The target is a cytoplasmic protein from Pseudomonadota.

Target sequence: MTALATDSNRVYELGDINQVPVKGSSIIYQGAAVGGHSSGYARPIQNGDKFLGFADEKIDNSGGGDGIKTVRVRKRGAILLDISGVVVGDINKSVYATDDNTFTLSDTNAVYIGQISRIDSSGVALVEFDVAALPPVLEE

Starting nanobody, numbered sequentially along its chain: QVQLQESGGGLVQAGGSLRLSCAASGNTFGIASMGWYRQAPGKEREFVAGIYLSNPSYADSVKGRFTISRDNAKNTVYLQMNSLKPEDTAVYYCAAHKYYETDDYWGQGTQVTVSS

Predicted starting complex, target first:
């Protein structure tokens, strides 16, 4: 295929919800940060995965094979997360997941998920996320 | 609103082959995956093989002996079962999973009996 020489009819979706196939032998709990394994199948997020969003339902694929179930994920939005020690000065800082329920401001062995929009209460931050967004470039 | 009809079960001697079919009808739009589970008397239902779009997966106990395939245009899945063993004796259930639905659709099952 080459560059267009005429109009192309594109089909669009709203784009805030996705449904992704689940890796075999996995359980994804509602509210989990969901990661894409290199095979393309979703699992509870782990280091090295691509962030796919937050699970909007529980899916138990513990007895099944790759892709036999799918999970609905929210791939953009704002979510309240527990982040230990977070303070007002951390607003706009990047947030990373080390597992499906552990969030940190360090990128060490962790997957970028979004940025702090506000501090809600002690140790709780509103995090804006969009799985299509690139992580910010860090200058250190 | 999806109906699944299995066929192809029966009695076969050890070492033999069977081919199961499962046709989906009704509101079949959005079926992402189809697959097979089995349940032997006194045992829990277990995964046998599944296919997501065109990508198959297999339980360890059937790898190399069973092959799953899918005709996406007909929403039909097939299970080719070769080198059958008495331990493969079970009721085989077809299942279908739709995008955006938590619960799967299930067929009524077809008996496979492998005699020694």
């Amino acid at each position: 295929m080459t560059a267009l020489a005429t109009d192309s009819n594109r089909v669009y979706e709203l784009g805030d919800i996705n449904q992704v196939p689940v890796k075999g032998s996995s359980i994804i709990y509602q509210g989990a940060a969901v990661g894409g394994h290199s095979s393309g199948y979703a699992r509870p997020i782990q280091n090295g995965d691509k962030f796919l969003g937050f699970a909007d339902e529980k899916i138990d694929n513990s007895g099944g094979g790759d892709g036999i179930k799918t999970v609905r994920v929210r791939k953009r939005g704002a979510i309240l997360l527990d982040i230990s020690g977070v303070v007002v000065g951390d607003i706009n800082k990047s947030v990373y997941a080390t597992d499906d329920n552990t969030f940190t401001l360090s990128d060490t062995n962790a997957v970028y998920i979004g940025q702090i929009s506000r501090i809600d209460s002690s140790g709780v931050a509103l995090v804006e996320f969009d799985v299509a967004a690139l992580p910010p470039v860090l200058e250190e | 609103q999806v109906q699944l009809q299995e066929s192809g079960g029966g009695l076969v001697q050890a070492g033999g082959s069977l081919r199961l079919s499962c046709a989906a009808s009704g509101n079949t739009f959005g079926i992402a995956s189809m697959g097979w589970y089995r349940q032997a008397p006194g045992k829990e239902r277990e995964f046998v093989a599944g296919i997501y779009l065109s990508n198959p997966s297999y339980a360890d106990s059937v790898k190399g002996r069973f092959t799953i395939s899918r005709d996406n245009a007909k929403n039909t899945v097939y299970l080719q079962m070769n080198s059958l063993k008495p331990e493969d004796t079970a009721v085989y259930y077809c299942a279908a999973h739709k995008y955006y639905e938590t619960d799967d659709y299930w067929g009524q099952g077809t008996q496979v009996t492998v005699s020694s």

None of these binders has been made or assayed, so all structures and outcomes are predictions.

The first variant, G35Y/G50K/Y100N, has far lower predicted affinity than the starting nanobody. In the starting binder, G50 of CDR2 grazes target I68, G35 makes no steady contact, and Y100 of CDR3 rests on target Q19 and hydrogen-bonds to it through the binder's backbone. The variant cannot be placed reliably on the target. Large replacements for two glycines may crowd the binding face, and the starting design is kept.

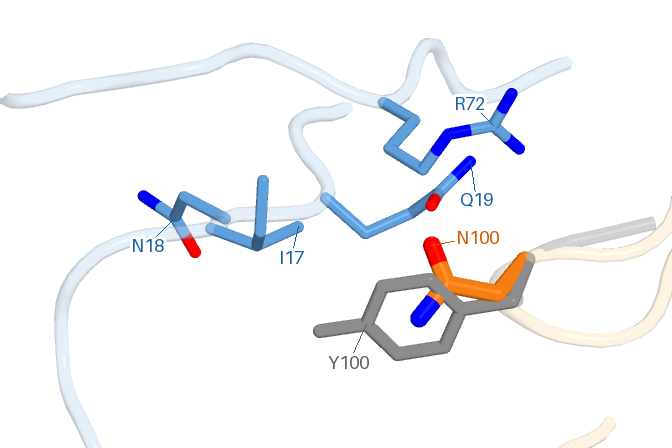
Y100N, overlaid on the earlier pose, near target Q19 and R72, with the old side chain gray, the new one orange and target residues blue. Dashes in these pictures mark polar contacts in a single prediction; some don't hold up in repeat predictions, and the text doesn't count them.

M34I/S57N/T102A leaves predicted affinity about the same and is not adopted. Binder N57 keeps serine's hydrogen bond to the backbone of target D66, and I34, like methionine, only brushes target I68. A102 cannot form threonine's hydrogen bond to target E57, which suggests that this bond is dispensable.

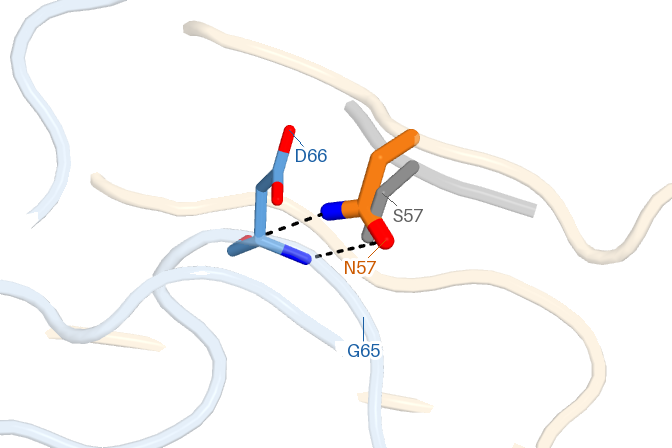
S57N beside target G65 and D66.

With N55S/T102P, predicted affinity is higher, making this the best design so far. Binder position 55 skims target Y41 before and after. In CDR3, P102 trades the hydrogen bond to target E57 for light contact with E57, I59 and K69, while binder Y100 loses its backbone bond to target Q19. These contacts do not explain the gain, though proline may stiffen the loop in a useful shape.

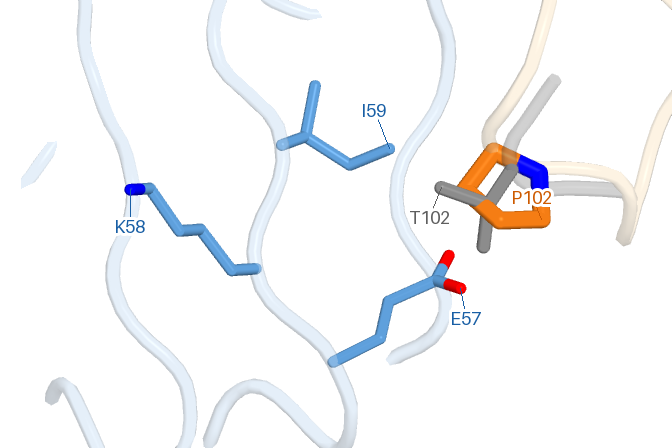
T102P with target E57, K58 and I59.

Adding S33M/Y99E/D104Q makes predicted affinity much lower, and the mutations are dropped. Beforehand, binder S33 hydrogen-bonds to the backbone of target G67 and sits against I68, binder Y99 lies on target Q19 and T70, and binder D104 forms a salt bridge with target K69. No dependable complex emerges for the variant. Methionine lacks serine's hydroxyl and glutamine lacks aspartate's charge, so either could contribute.

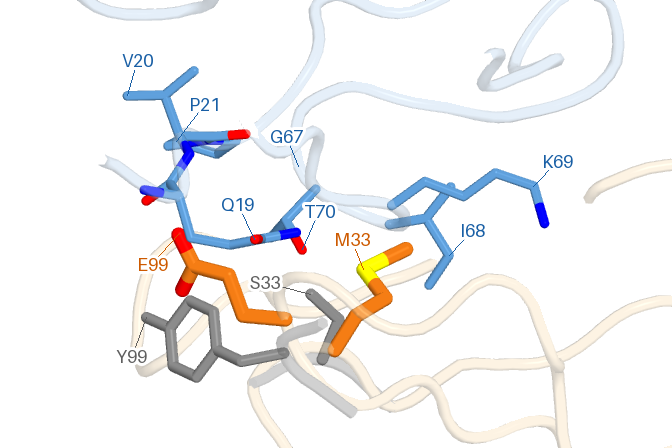
Y99E and S33M, overlaid on the earlier pose, near target Q19, G67, I68 and T70.

For Y52H/S57L, predicted affinity is far lower than for the best design so far. In the binder's CDR2, Y52 ordinarily lies against target P21 and G67, while S57 hydrogen-bonds to the backbone of target D66. The new contacts are uncertain, but a smaller, more polar ring and a nonpolar leucine may suit these partners poorly.

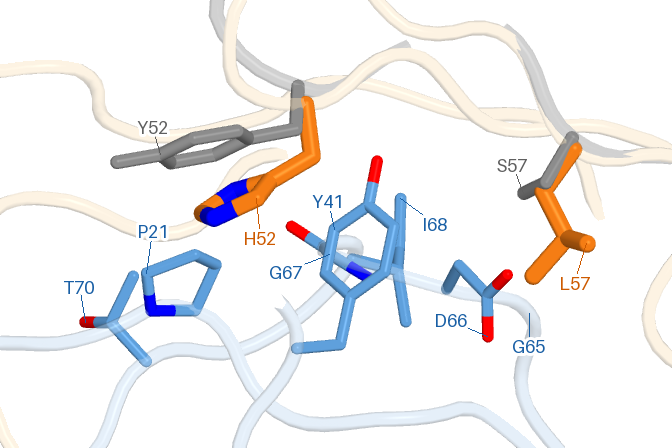
Y52H and S57L, overlaid on the earlier pose, near target P21, D66 and G67.

S33R/Y52F/Y99G also gives much lower predicted affinity, with no clear binding arrangement. Arginine puts a long, charged side chain where serine meets the backbone of target G67, phenylalanine removes the hydroxyl from binder position 52, and glycine removes the ring that lay on target Q19 and T70. Their effects cannot be separated.

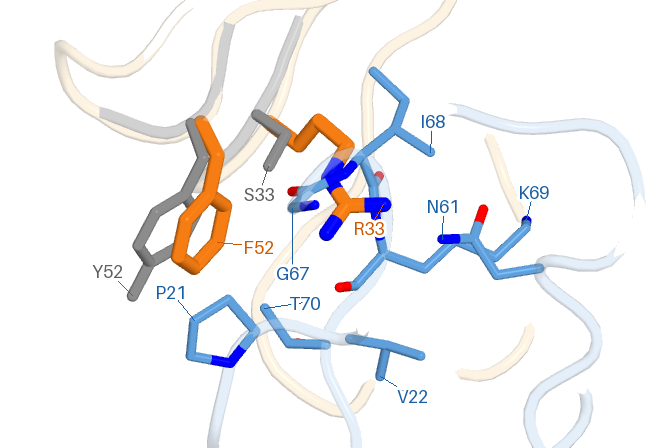
Y52F and S33R, overlaid on the earlier pose, near target P21, G67 and I68.

The pair G35S/Y52W sends predicted affinity far lower. Both mutations add bulk, one where binder G35 lightly touches target I68 and the other where binder Y52 meets target P21 and G67. Crowding is plausible, although the modelled complex is too uncertain to show it.

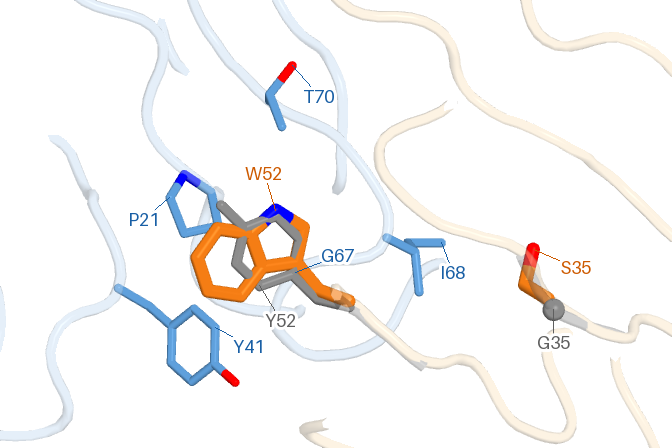
Y52W and G35S with target P21, G67 and I68.

Y52T/Y99D has much lower predicted affinity as well. It removes two binder rings, one from target P21 and G67 and the other from target Q19 and T70. With no trustworthy placement of the variant, either loss could be responsible.

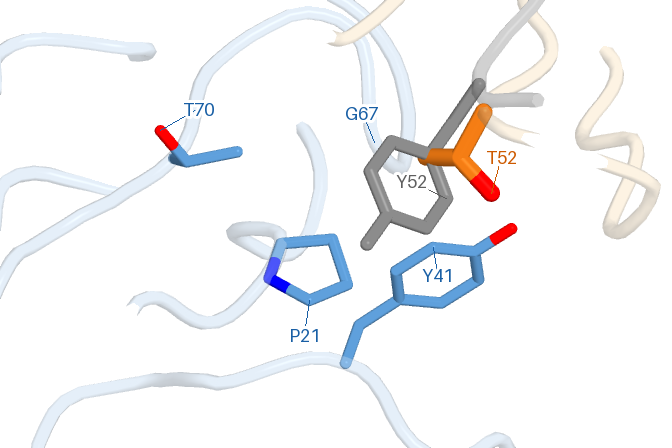
Y52T near target P21, Y41, G67 and T70.

With Y52W alone, predicted affinity is far lower, so tyrosine stays. Tryptophan still lies against target P21 and G67, leaving no obvious lost contact to blame; perhaps its larger ring fits less well. This mutation could by itself account for the result of G35S/Y52W.

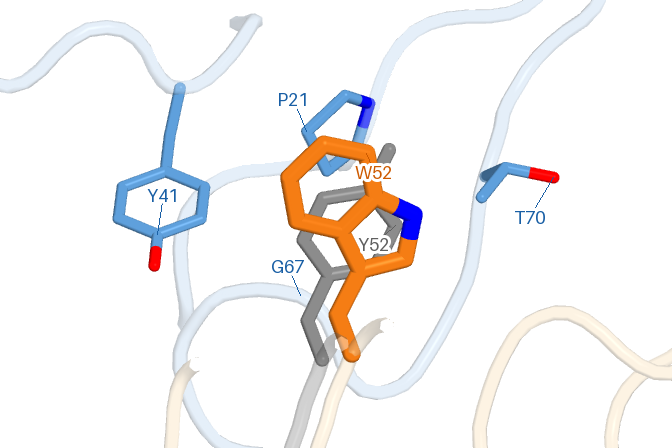
Y52W beside target P21, Y41, G67 and T70.

Y99D alone gives higher predicted affinity and joins N55S/T102P in the best design so far. Aspartate keeps contact with target Q19 and hydrogen-bonds to T70, where tyrosine only packed. Elsewhere, binder F47 gains packing against target I68 as binder H97 loses it, and binder Y52 reaches target T70. A short hydrogen-bond acceptor seems to suit this polar patch, which points to Y52T as the likely liability in Y52T/Y99D.

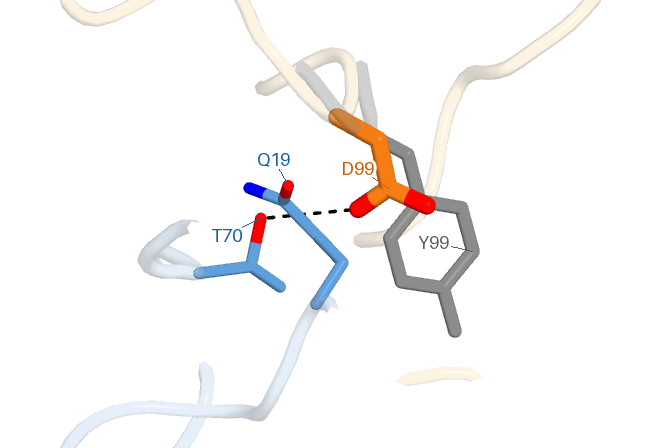
Y99D with target Q19 and T70.

On this background, S33T/D104L has far lower predicted affinity and is set aside. Threonine keeps a hydroxyl but adds a methyl group where binder S33 meets target G67 and I68, and leucine cannot form the salt bridge to target K69. Either might explain why no convincing complex is found.

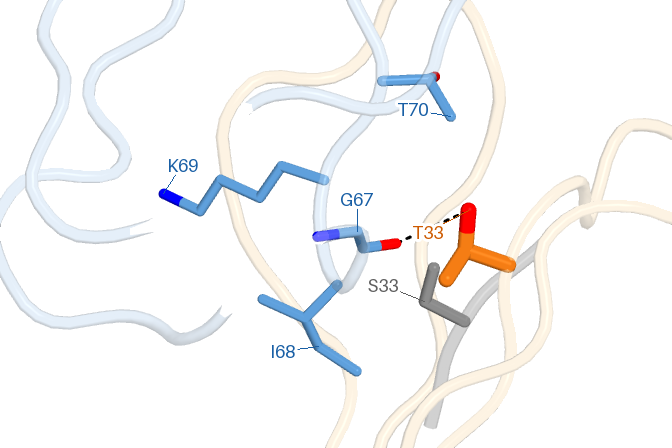
S33T among target G67, I68, K69 and T70.

Y100G/D104N likewise makes predicted affinity much lower and leaves the binding geometry unresolved. Glycine removes the ring resting on target Q19 and R72 and may loosen CDR3. Asparagine is close to aspartate in size but offers target K69 no opposite charge.

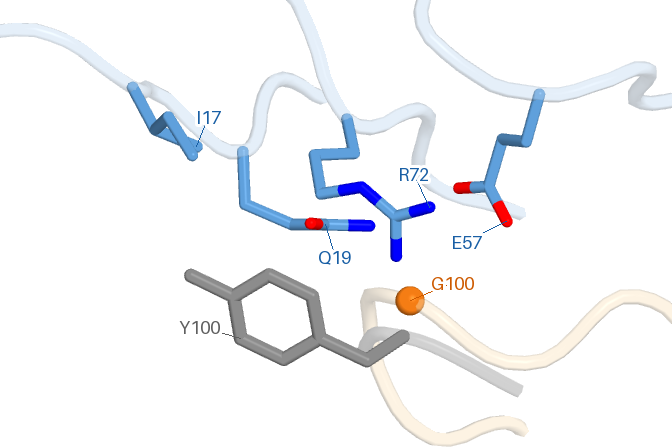
Y100G, overlaid on the earlier pose, near target Q19 and R72.

When S33G/Y100R/P102Y is introduced, predicted affinity is far lower. Binder G33 loses the hydrogen bond to target G67, and binder R100 brings a positive charge close to target R72, where repulsion is likely. New packing of binder Y102 on target K58 and binder Y37 on target I68 apparently does not compensate.

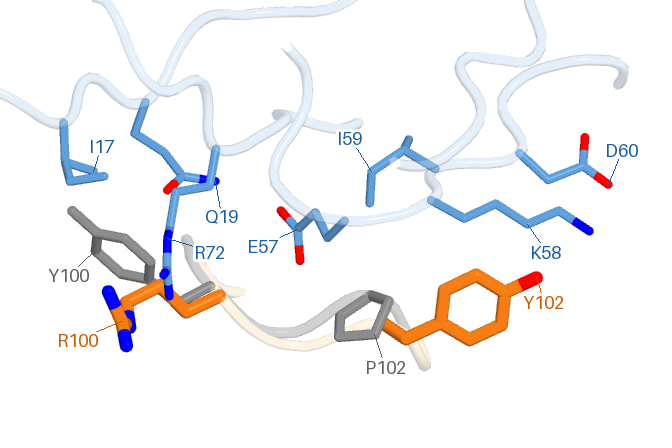
Y100R and P102Y with target Q19, K58 and R72.

G50L/K98Y/D104E yields much lower predicted affinity, and its contacts cannot be assigned reliably. Binder G50 and K98 previously just brush target I68 and T70, respectively. Leucine may not fit in glycine's space, while glutamate keeps the negative charge but may be too long to pair well with target K69.

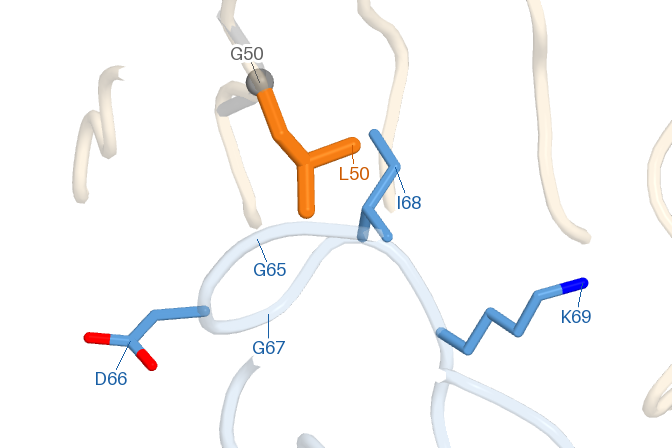
G50L, overlaid on the earlier pose, beside target G65 through K69.

G30N/S55Y/Y100S has higher predicted affinity and becomes the best design so far. Binder position 30 still makes no steady contact, and position 55 still only skims target Y41. Binder S100, however, hydrogen-bonds to target Q19 and R72, against which tyrosine merely rested. This polar match is a plausible source of the gain, although no variant isolates it.

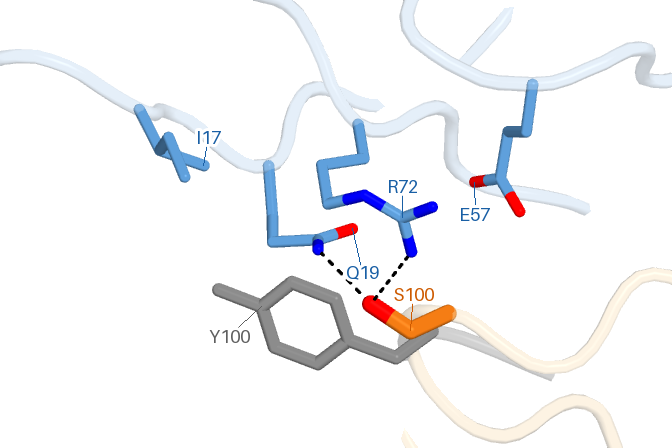
Y100S with target I17, Q19, E57 and R72.

With G35A/S57R/D99T, predicted affinity is far lower, and the mutations are not kept. Alanine adds bulk near target I68, arginine replaces the small serine bonded to the backbone of target D66, and threonine removes the carboxylate beside target T70. The variant's placement is too doubtful to single out a cause.

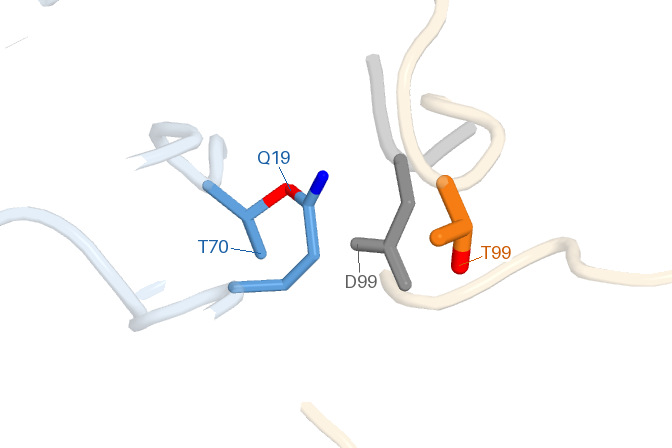
D99T, overlaid on the earlier pose, near target Q19 and T70.

The best design overall carries G30N/N55Y/Y99D/Y100S/T102P. Its complex is modelled with confidence, and its predicted affinity is far higher than that of the starting nanobody.

Final sequence: QVQLQESGGGLVQAGGSLRLSCAASGNTFNIASMGWYRQAPGKEREFVAGIYLSYPSYADSVKGRFTISRDNAKNTVYLQMNSLKPEDTAVYYCAAHKDSEPDDYWGQGTQVTVSS

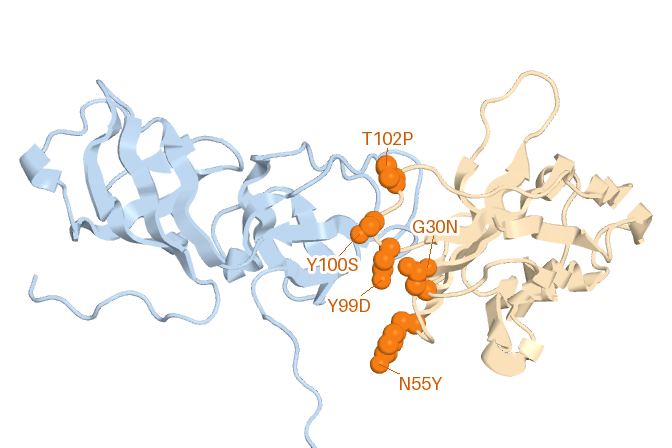
The whole final complex, with the target pale blue, the binder pale orange and side chains that differ from the start as orange spheres.

The predictions favor a binder that holds the target's G64 to K69 loop with aromatic rings and small polar side chains. Binder F47 covers target G64, G65 and I68, and binder Y52 lies on target P21, G67 and T70. Binder S33 and S57 hydrogen-bond to the loop's backbone, with asparagine apparently tolerated at 57. In CDR3, H97 hydrogen-bonds to target T70 and D104 pairs with target K69. Facing target Q19, T70 and R72, the favored designs carry short polar residues, D99 and S100, with proline nearby at 102.

The clearest change to avoid is tryptophan at binder position 52. The predictions also disfavor variants that otherwise replace Y52, alter S33 or D104, enlarge G35 or G50, or put a positive charge beside target R72, although these changes appear only in combination with others.